Engineer: The target is archaeal translation initiation factor 5A: METKFAAVTSLRKGSYIVIDDKPCIIKSMDISKTGKHGHAKARIEAIGLIDGQKRVIVKPGHENVPVPIIEKRRAQVLSINEHANIMDMETYETFSAEVDEEIKGQIKEGKQVEYWKISGKNIIKRVV

The starting design is an 88-residue minibinder: QFEEFRRQVRTPEDRAQLRRYEQQYRLYELVNRLLRRMYRDVERRARRGRGRERRRAARKMERMLRQMRVNARNMEAILRAVRELARR

In silico complex, binder last:
């Protein structure tokens, strides 16, 4: 999984973060001064982008943490079975992709979608 | 073609595998029909364009043709696998 680094203070709800080698999205973040000399700490609650599991960590505010590099691409939906079969609109390659549960009811054959390439998986995240 | 193979394949496991092969074959057929139509559309628009637009269209058309060839090879491989399944 490709990553880059960012300071904790640059992250917010909706930012991405790697926790325990898993790509996650931050659902909440609370910053407080709890140490000597007023150093800030952040409590981060995140949900795994692939496994859907909740993770909670505490990090110093100025610490650099790994952030996943997510490739977002456009595709057309070809068919829908247990997974969606899609064609990438740049390369014209065809493959199956998982569908984010929140958009499962919106996906239909012929619609264009945005899918994310993360950790060797393709996940449809929104209808375009 | 797949109807004849369905008669030759006996076990539930092999019939399930045959359905998966047929589904994949039909998907490649659909994709190549779509790519042929998109190719013609791009070609028509390129005739009205100039220089850079024509070169960009040519590269797109080349990618489409390459993918159509890949899909056709995959369809042939599926047919070979189906024939071997039916022999067992």
């Amino acid at each position: 999984m490709e990553t880059k680094f960012a300071a904790v203070t640059s992250l917010r709800k909706g930012s991405y973060i790697v926790i325990d080698d898993k790509p996650c999205i931050i659902k909440s973040m609370d910053i407080s001064k709890t140490g000597k000399h007023g150093h800030a700490k952040a409590r981060i609650e995140a949900i795994g982008l692939i496994d859907g599991q909740k993770r909670v960590i505490v990090k110093p505010g100025h610490e650099n943490v790994p952030v996943p590099i997510i490739e977002k691409r456009r595709a057309q939906v070809l068919s829908i079975n247990e997974h969606a079969n899609i064609m990438d609109m740049e390369t014209y390659e065809t493959f199956s992709a998982e569908v984010d549960e929140e958009i499962k009811g919106q996906i239909k054959e012929g619609k264009q979608v945005e899918y994310w390439k993360i950790s060797g998986k393709n996940i449809i995240k929104r209808v375009v | 073609q797949f109807e004849e193979f369905r008669r030759q394949v006996r076990t539930p496991e092999d019939r399930a595998q045959l359905r998966r092969y047929e589904q994949q074959y039909r998907l490649y057929e659909l994709v190549n029909r779509l790519l042929r139509r998109m190719y013609r559309d791009v070609e028509r628009r390129a005739r009205r364009g100039r220089g850079r637009e024509r070169r960009r269209a040519a590269r797109k058309m080349e990618r489409m043709l390459r993918q159509m060839r890949v899909n056709a090879r995959n369809m042939e491989a599926i047919l070979r696998a189906v024939r071997e399944l039916a022999r067992r």

Where do they meet?

Analyst: Binder helices 2 and 3 lie against target strands carrying L78, N85, M87, Y92, E93 and T94, and the loop at E90. Every structure and binding effect here is a computational judgment, not a measurement.

Engineer: One mutant combines R to I at position 63, M to V at position 64 and Q to L at position 67. All three originals touch target Y92; binder R63 also hydrogen-bonds to target E90's backbone, and Q67 meets target E93. Tell me what this does to affinity.

Analyst: Lowers it sharply, as predicted. No reliable bound arrangement emerges, and no single replacement can be blamed.

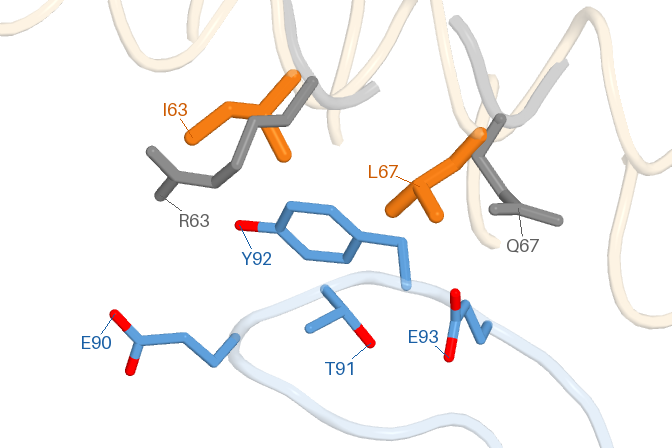
The replacements at 63 and 67, overlaid on the earlier pose near target E90, T91, Y92 and E93, with old side chains gray, new ones orange and target residues blue. Dashes in these pictures mark polar contacts in a single prediction; the description keeps to bonds found in a majority of the models.

Engineer: Binder L27 rests against target L78, N85 and T94. Would you expect L to T at position 27 to help engagement?

Analyst: No, it should hinder it. Threonine holds no lasting contact, and binder V31 loses target L78. The shorter side chain probably falls short in this setting.

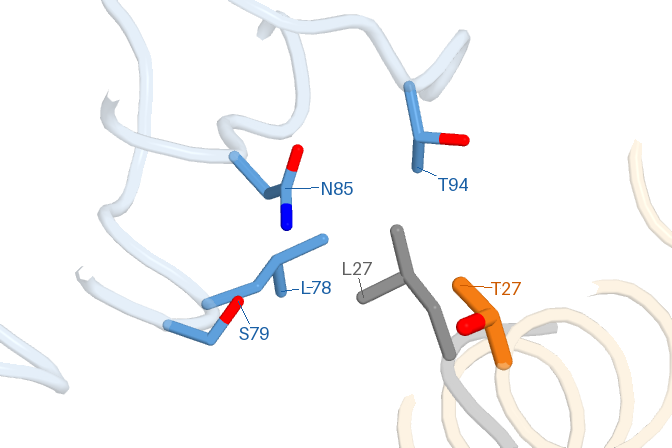
L to T at position 27, with target L78, S79, N85 and T94.

Engineer: Binder M64 touches target Y92. Tell me plainly whether M to I at position 64 helps or harms.

Analyst: Harms predicted binding. Isoleucine still meets that tyrosine, so contacts don't explain it; flexible methionine may fit the ring better.

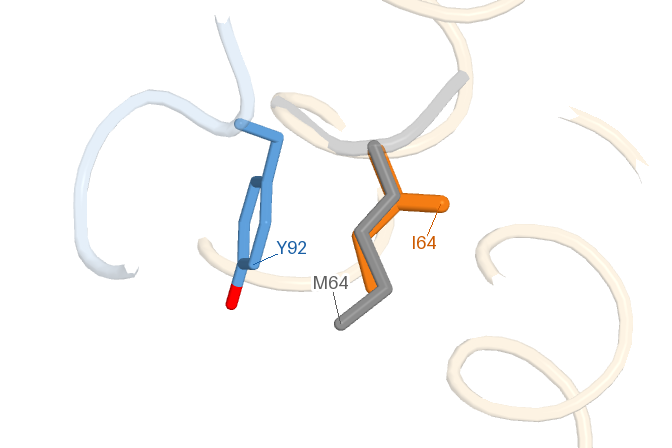
M to I at position 64, with target Y92.

Engineer: Binder Q23 has no persistent target contact. What does Q to N at position 23 do to affinity?

Analyst: Leaves it about unchanged in the prediction. Asparagine stays out of contact too.

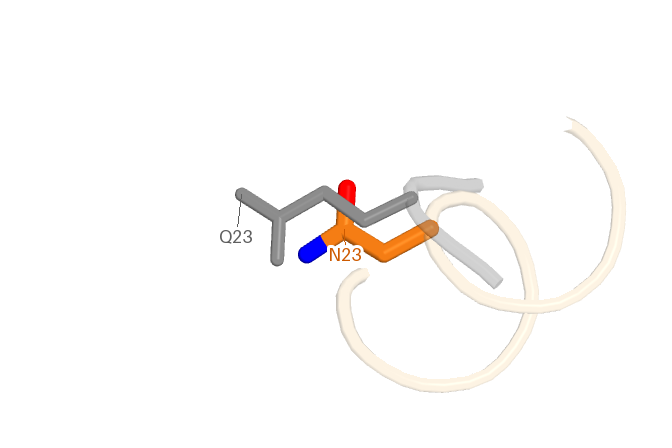
Q to N at position 23, with no target residue near enough to draw.

Engineer: Binder L30 grazes target L78. Should L to I at position 30 help?

Analyst: No, predicted engagement seems unaffected. The faint contact disappears, suggesting it contributes little.

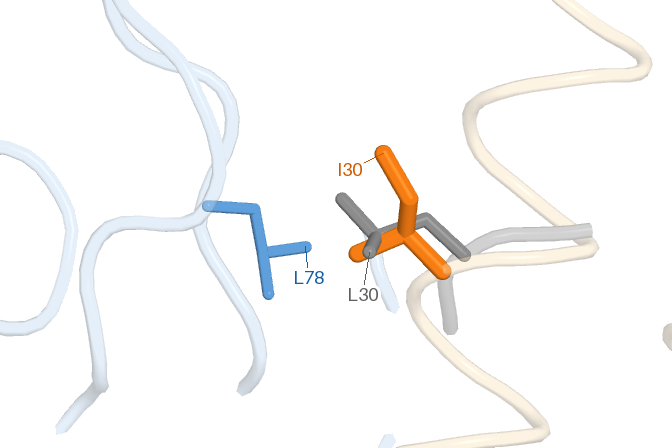
L to I at position 30, with target L78.

Engineer: Binder K60 lies against target Y92. Does K to F at position 60 help or harm?

Analyst: Harms, by the prediction. Phenylalanine only brushes the tyrosine, perhaps because a rigid ring cannot lie along it as a flexible chain does.

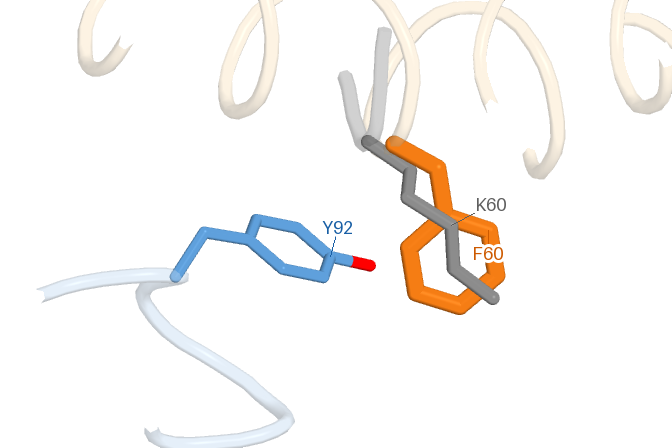
K to F at position 60, with target Y92.

Engineer: Binder L34 contacts target M87. Tell me what L to Y at position 34 does.

Analyst: Lowers predicted affinity greatly. Tyrosine meets target L78 instead, and is probably too bulky for the space beside M87.

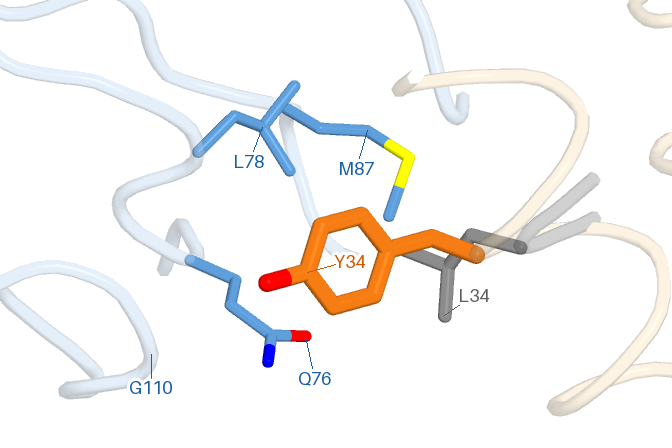
L to Y at position 34, with target Q76, L78, M87 and G110.

Engineer: Back to the binder lysine against target Y92: would you expect K to R at position 60 to help?

Analyst: No, I expect little change, so the starting design remains the baseline. Arginine hydrogen-bonds to target Y92, while binder V31 loses target L78. Either long, flexible, basic residue seems to suit.

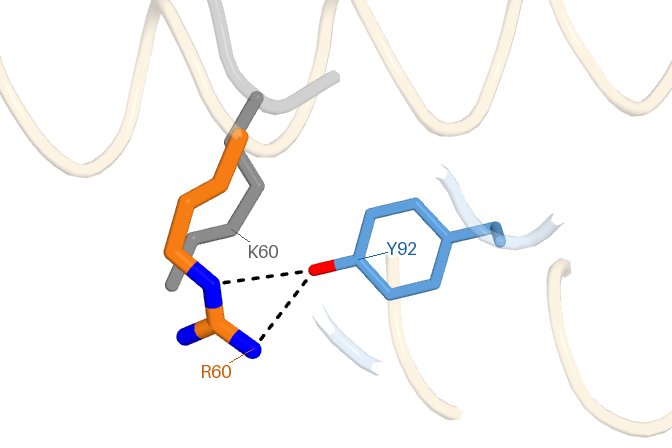
K to R at position 60, with target Y92.

Engineer: Does L to I at position 34, where leucine meets target M87, help or harm?

Analyst: Neither, really, as modelled. Isoleucine lightly touches target Q76, L78 and M87. Keeping leucine's size and hydrophobicity is apparently enough.

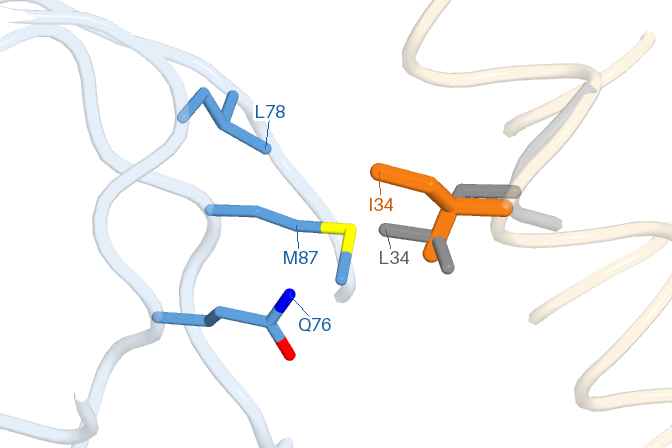
L to I at position 34, with target Q76, L78 and M87.

Engineer: Binder L35 sits against target M87 and Y92. What does L to M at position 35 do?

Analyst: Lowers computed affinity. Methionine keeps both partners, but binder R63 stops leaning on target Y92. Leucine's branched shape may organize this cluster better.

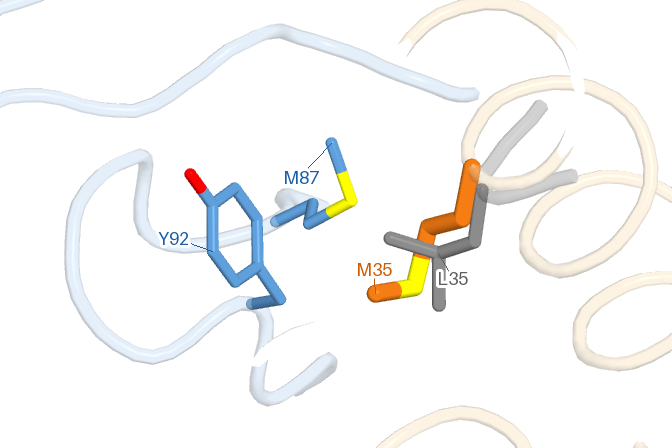
L to M at position 35, with target M87 and Y92.

Engineer: Binder V31 contacts target L78 and T94. Would you expect V to A at position 31 to help?

Analyst: Yes, it should, and this mutant becomes the baseline. Alanine only skims target L78, M87 and T94, while binder M38 gains target M89. A smaller side chain may let the helix settle more comfortably.

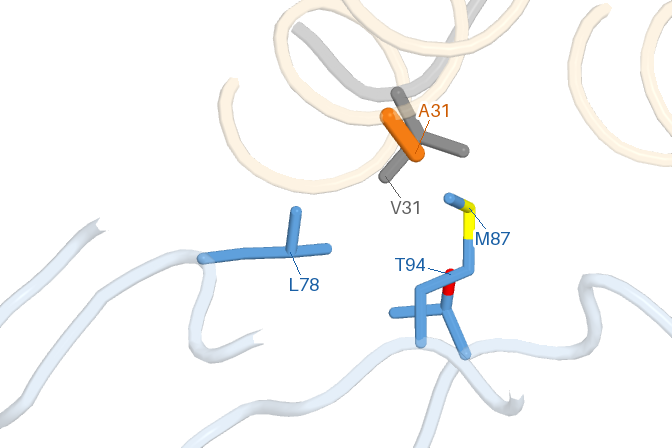
V to A at position 31, with target L78, M87 and T94.

Engineer: In this baseline, binder L30 rests properly on target L78. Does L to I at position 30 now help or harm?

Analyst: Neither, in the prediction, so leucine stays. Isoleucine keeps that contact, and either shape seems to serve.

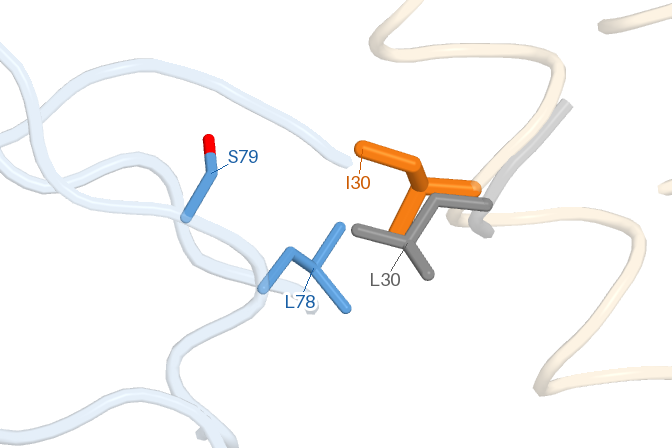
L to I at position 30, with target L78 and S79.

Engineer: Take L to T at position 27, L to I at position 30 and Q to N at position 67 together. Binder L27 touches target L78, N85 and T94; L30 touches target L78; Q67 touches target Y92 and E93. What happens to affinity?

Analyst: It is predicted to rise, and all three enter the baseline. Binder T27 keeps target L78 and N85 and hydrogen-bonds to S79. Binder N67 keeps its partners and hydrogen-bonds to target T91's backbone. Binder I30 stays on target L78, and binder Y28 gains target T94.

The short polar residues may supply well-placed bonds, though neither is tested alone on this baseline. Threonine's earlier setback suggests it depends on its surroundings, possibly binder A31.

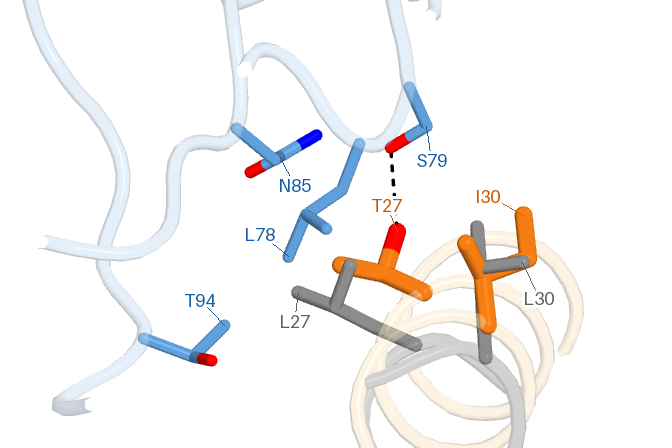
L to T at position 27 and L to I at position 30, with target L78, S79, N85 and T94.

Engineer: Binder Q23 now touches target N81, R26 forms a salt bridge with target E109, and M64 meets target Y92. Should Q to Y at position 23, R to A at position 26 and M to N at position 64 help together?

Analyst: No, they should hinder engagement. Binder Y23 and N64 keep their partners, and binder M38 and R63 gain target M87 and T91, respectively, but A26 loses contact. The missing salt bridge or methionine could be responsible; the effects aren't separated.

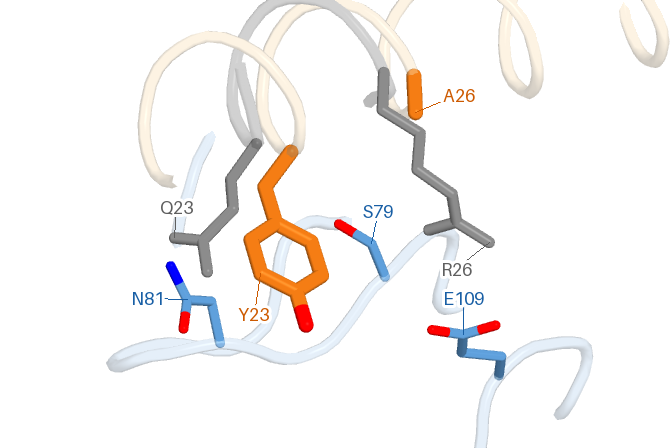
Q to Y at position 23 and R to A at position 26, with target S79, N81 and E109.

Engineer: Binder L35 still meets target M87 and Y92. Does L to H at position 35 help or harm?

Analyst: Harms predicted binding severely. Histidine keeps both contacts and hydrogen-bonds to target Y92's backbone, while binder Y28 loses target T94. A polar ring probably fits this hydrophobic spot poorly, despite the added bond.

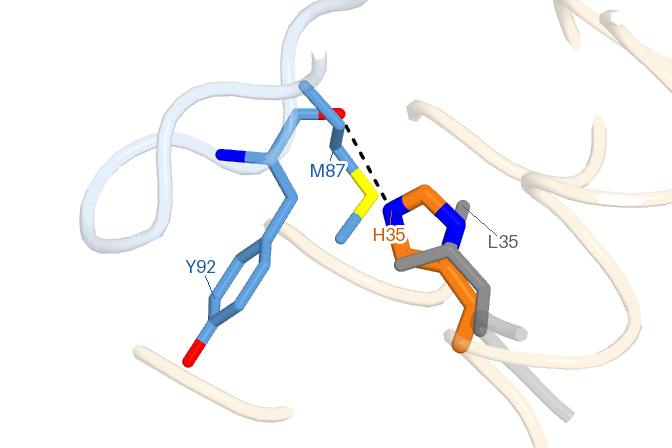
L to H at position 35, with target M87 and Y92.

Engineer: Binder N71 just brushes target T94. Tell me what N to W at position 71 does.

Analyst: Lowers modelled affinity. Tryptophan reaches target M87 and T94, and binder A31 and L34 gain target L78 and Q76, respectively, but binder Y28 loses T94. The bulk may shift the helices unfavorably.

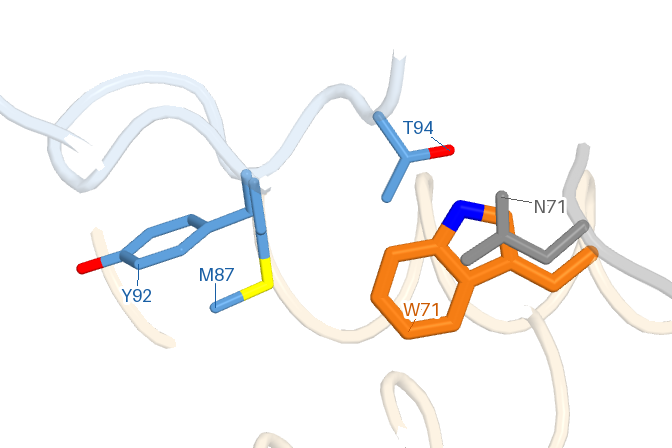
N to W at position 71, with target M87, Y92 and T94.

Engineer: Which design comes out best overall?

Analyst: The one carrying T27, I30, A31 and N67, predicted to bind far better than the start, with a confidently modelled interface: QFEEFRRQVRTPEDRAQLRRYEQQYRTYEIANRLLRRMYRDVERRARRGRGRERRRAARKMERMLRNMRVNARNMEAILRAVRELARR

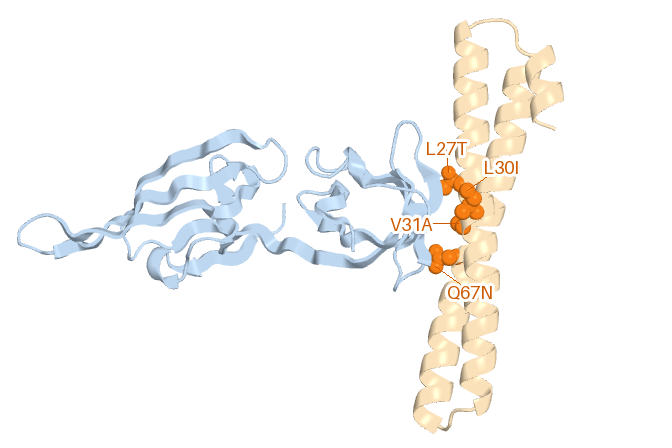
The final complex, target pale blue and binder pale orange, with side chains that differ from the start as orange spheres.

Engineer: So what does this target want from a binder?

Analyst: The predictions favor hydrophobic cover for target M87 and Y92: leucine or isoleucine at binder position 34, leucine at 35, and methionine at 64. Binder M38, R63 and a lysine or arginine at 60 also surround that tyrosine. Near target L78, they favor small alanine at binder position 31 and accept leucine or isoleucine at 30.

Polar links complete the modelled interface: binder R26 to target E109, binder R63 to target E90's backbone and, adopted together, binder T27 to target S79 and binder N67 to target T91's backbone.

The predictions disfavor rings at binder positions 34, 35, 60 and 71, threonine at 27 on its own in the starting design, and making 63, 64 and 67 all branched and hydrophobic. Fit appears to matter more than added contacts.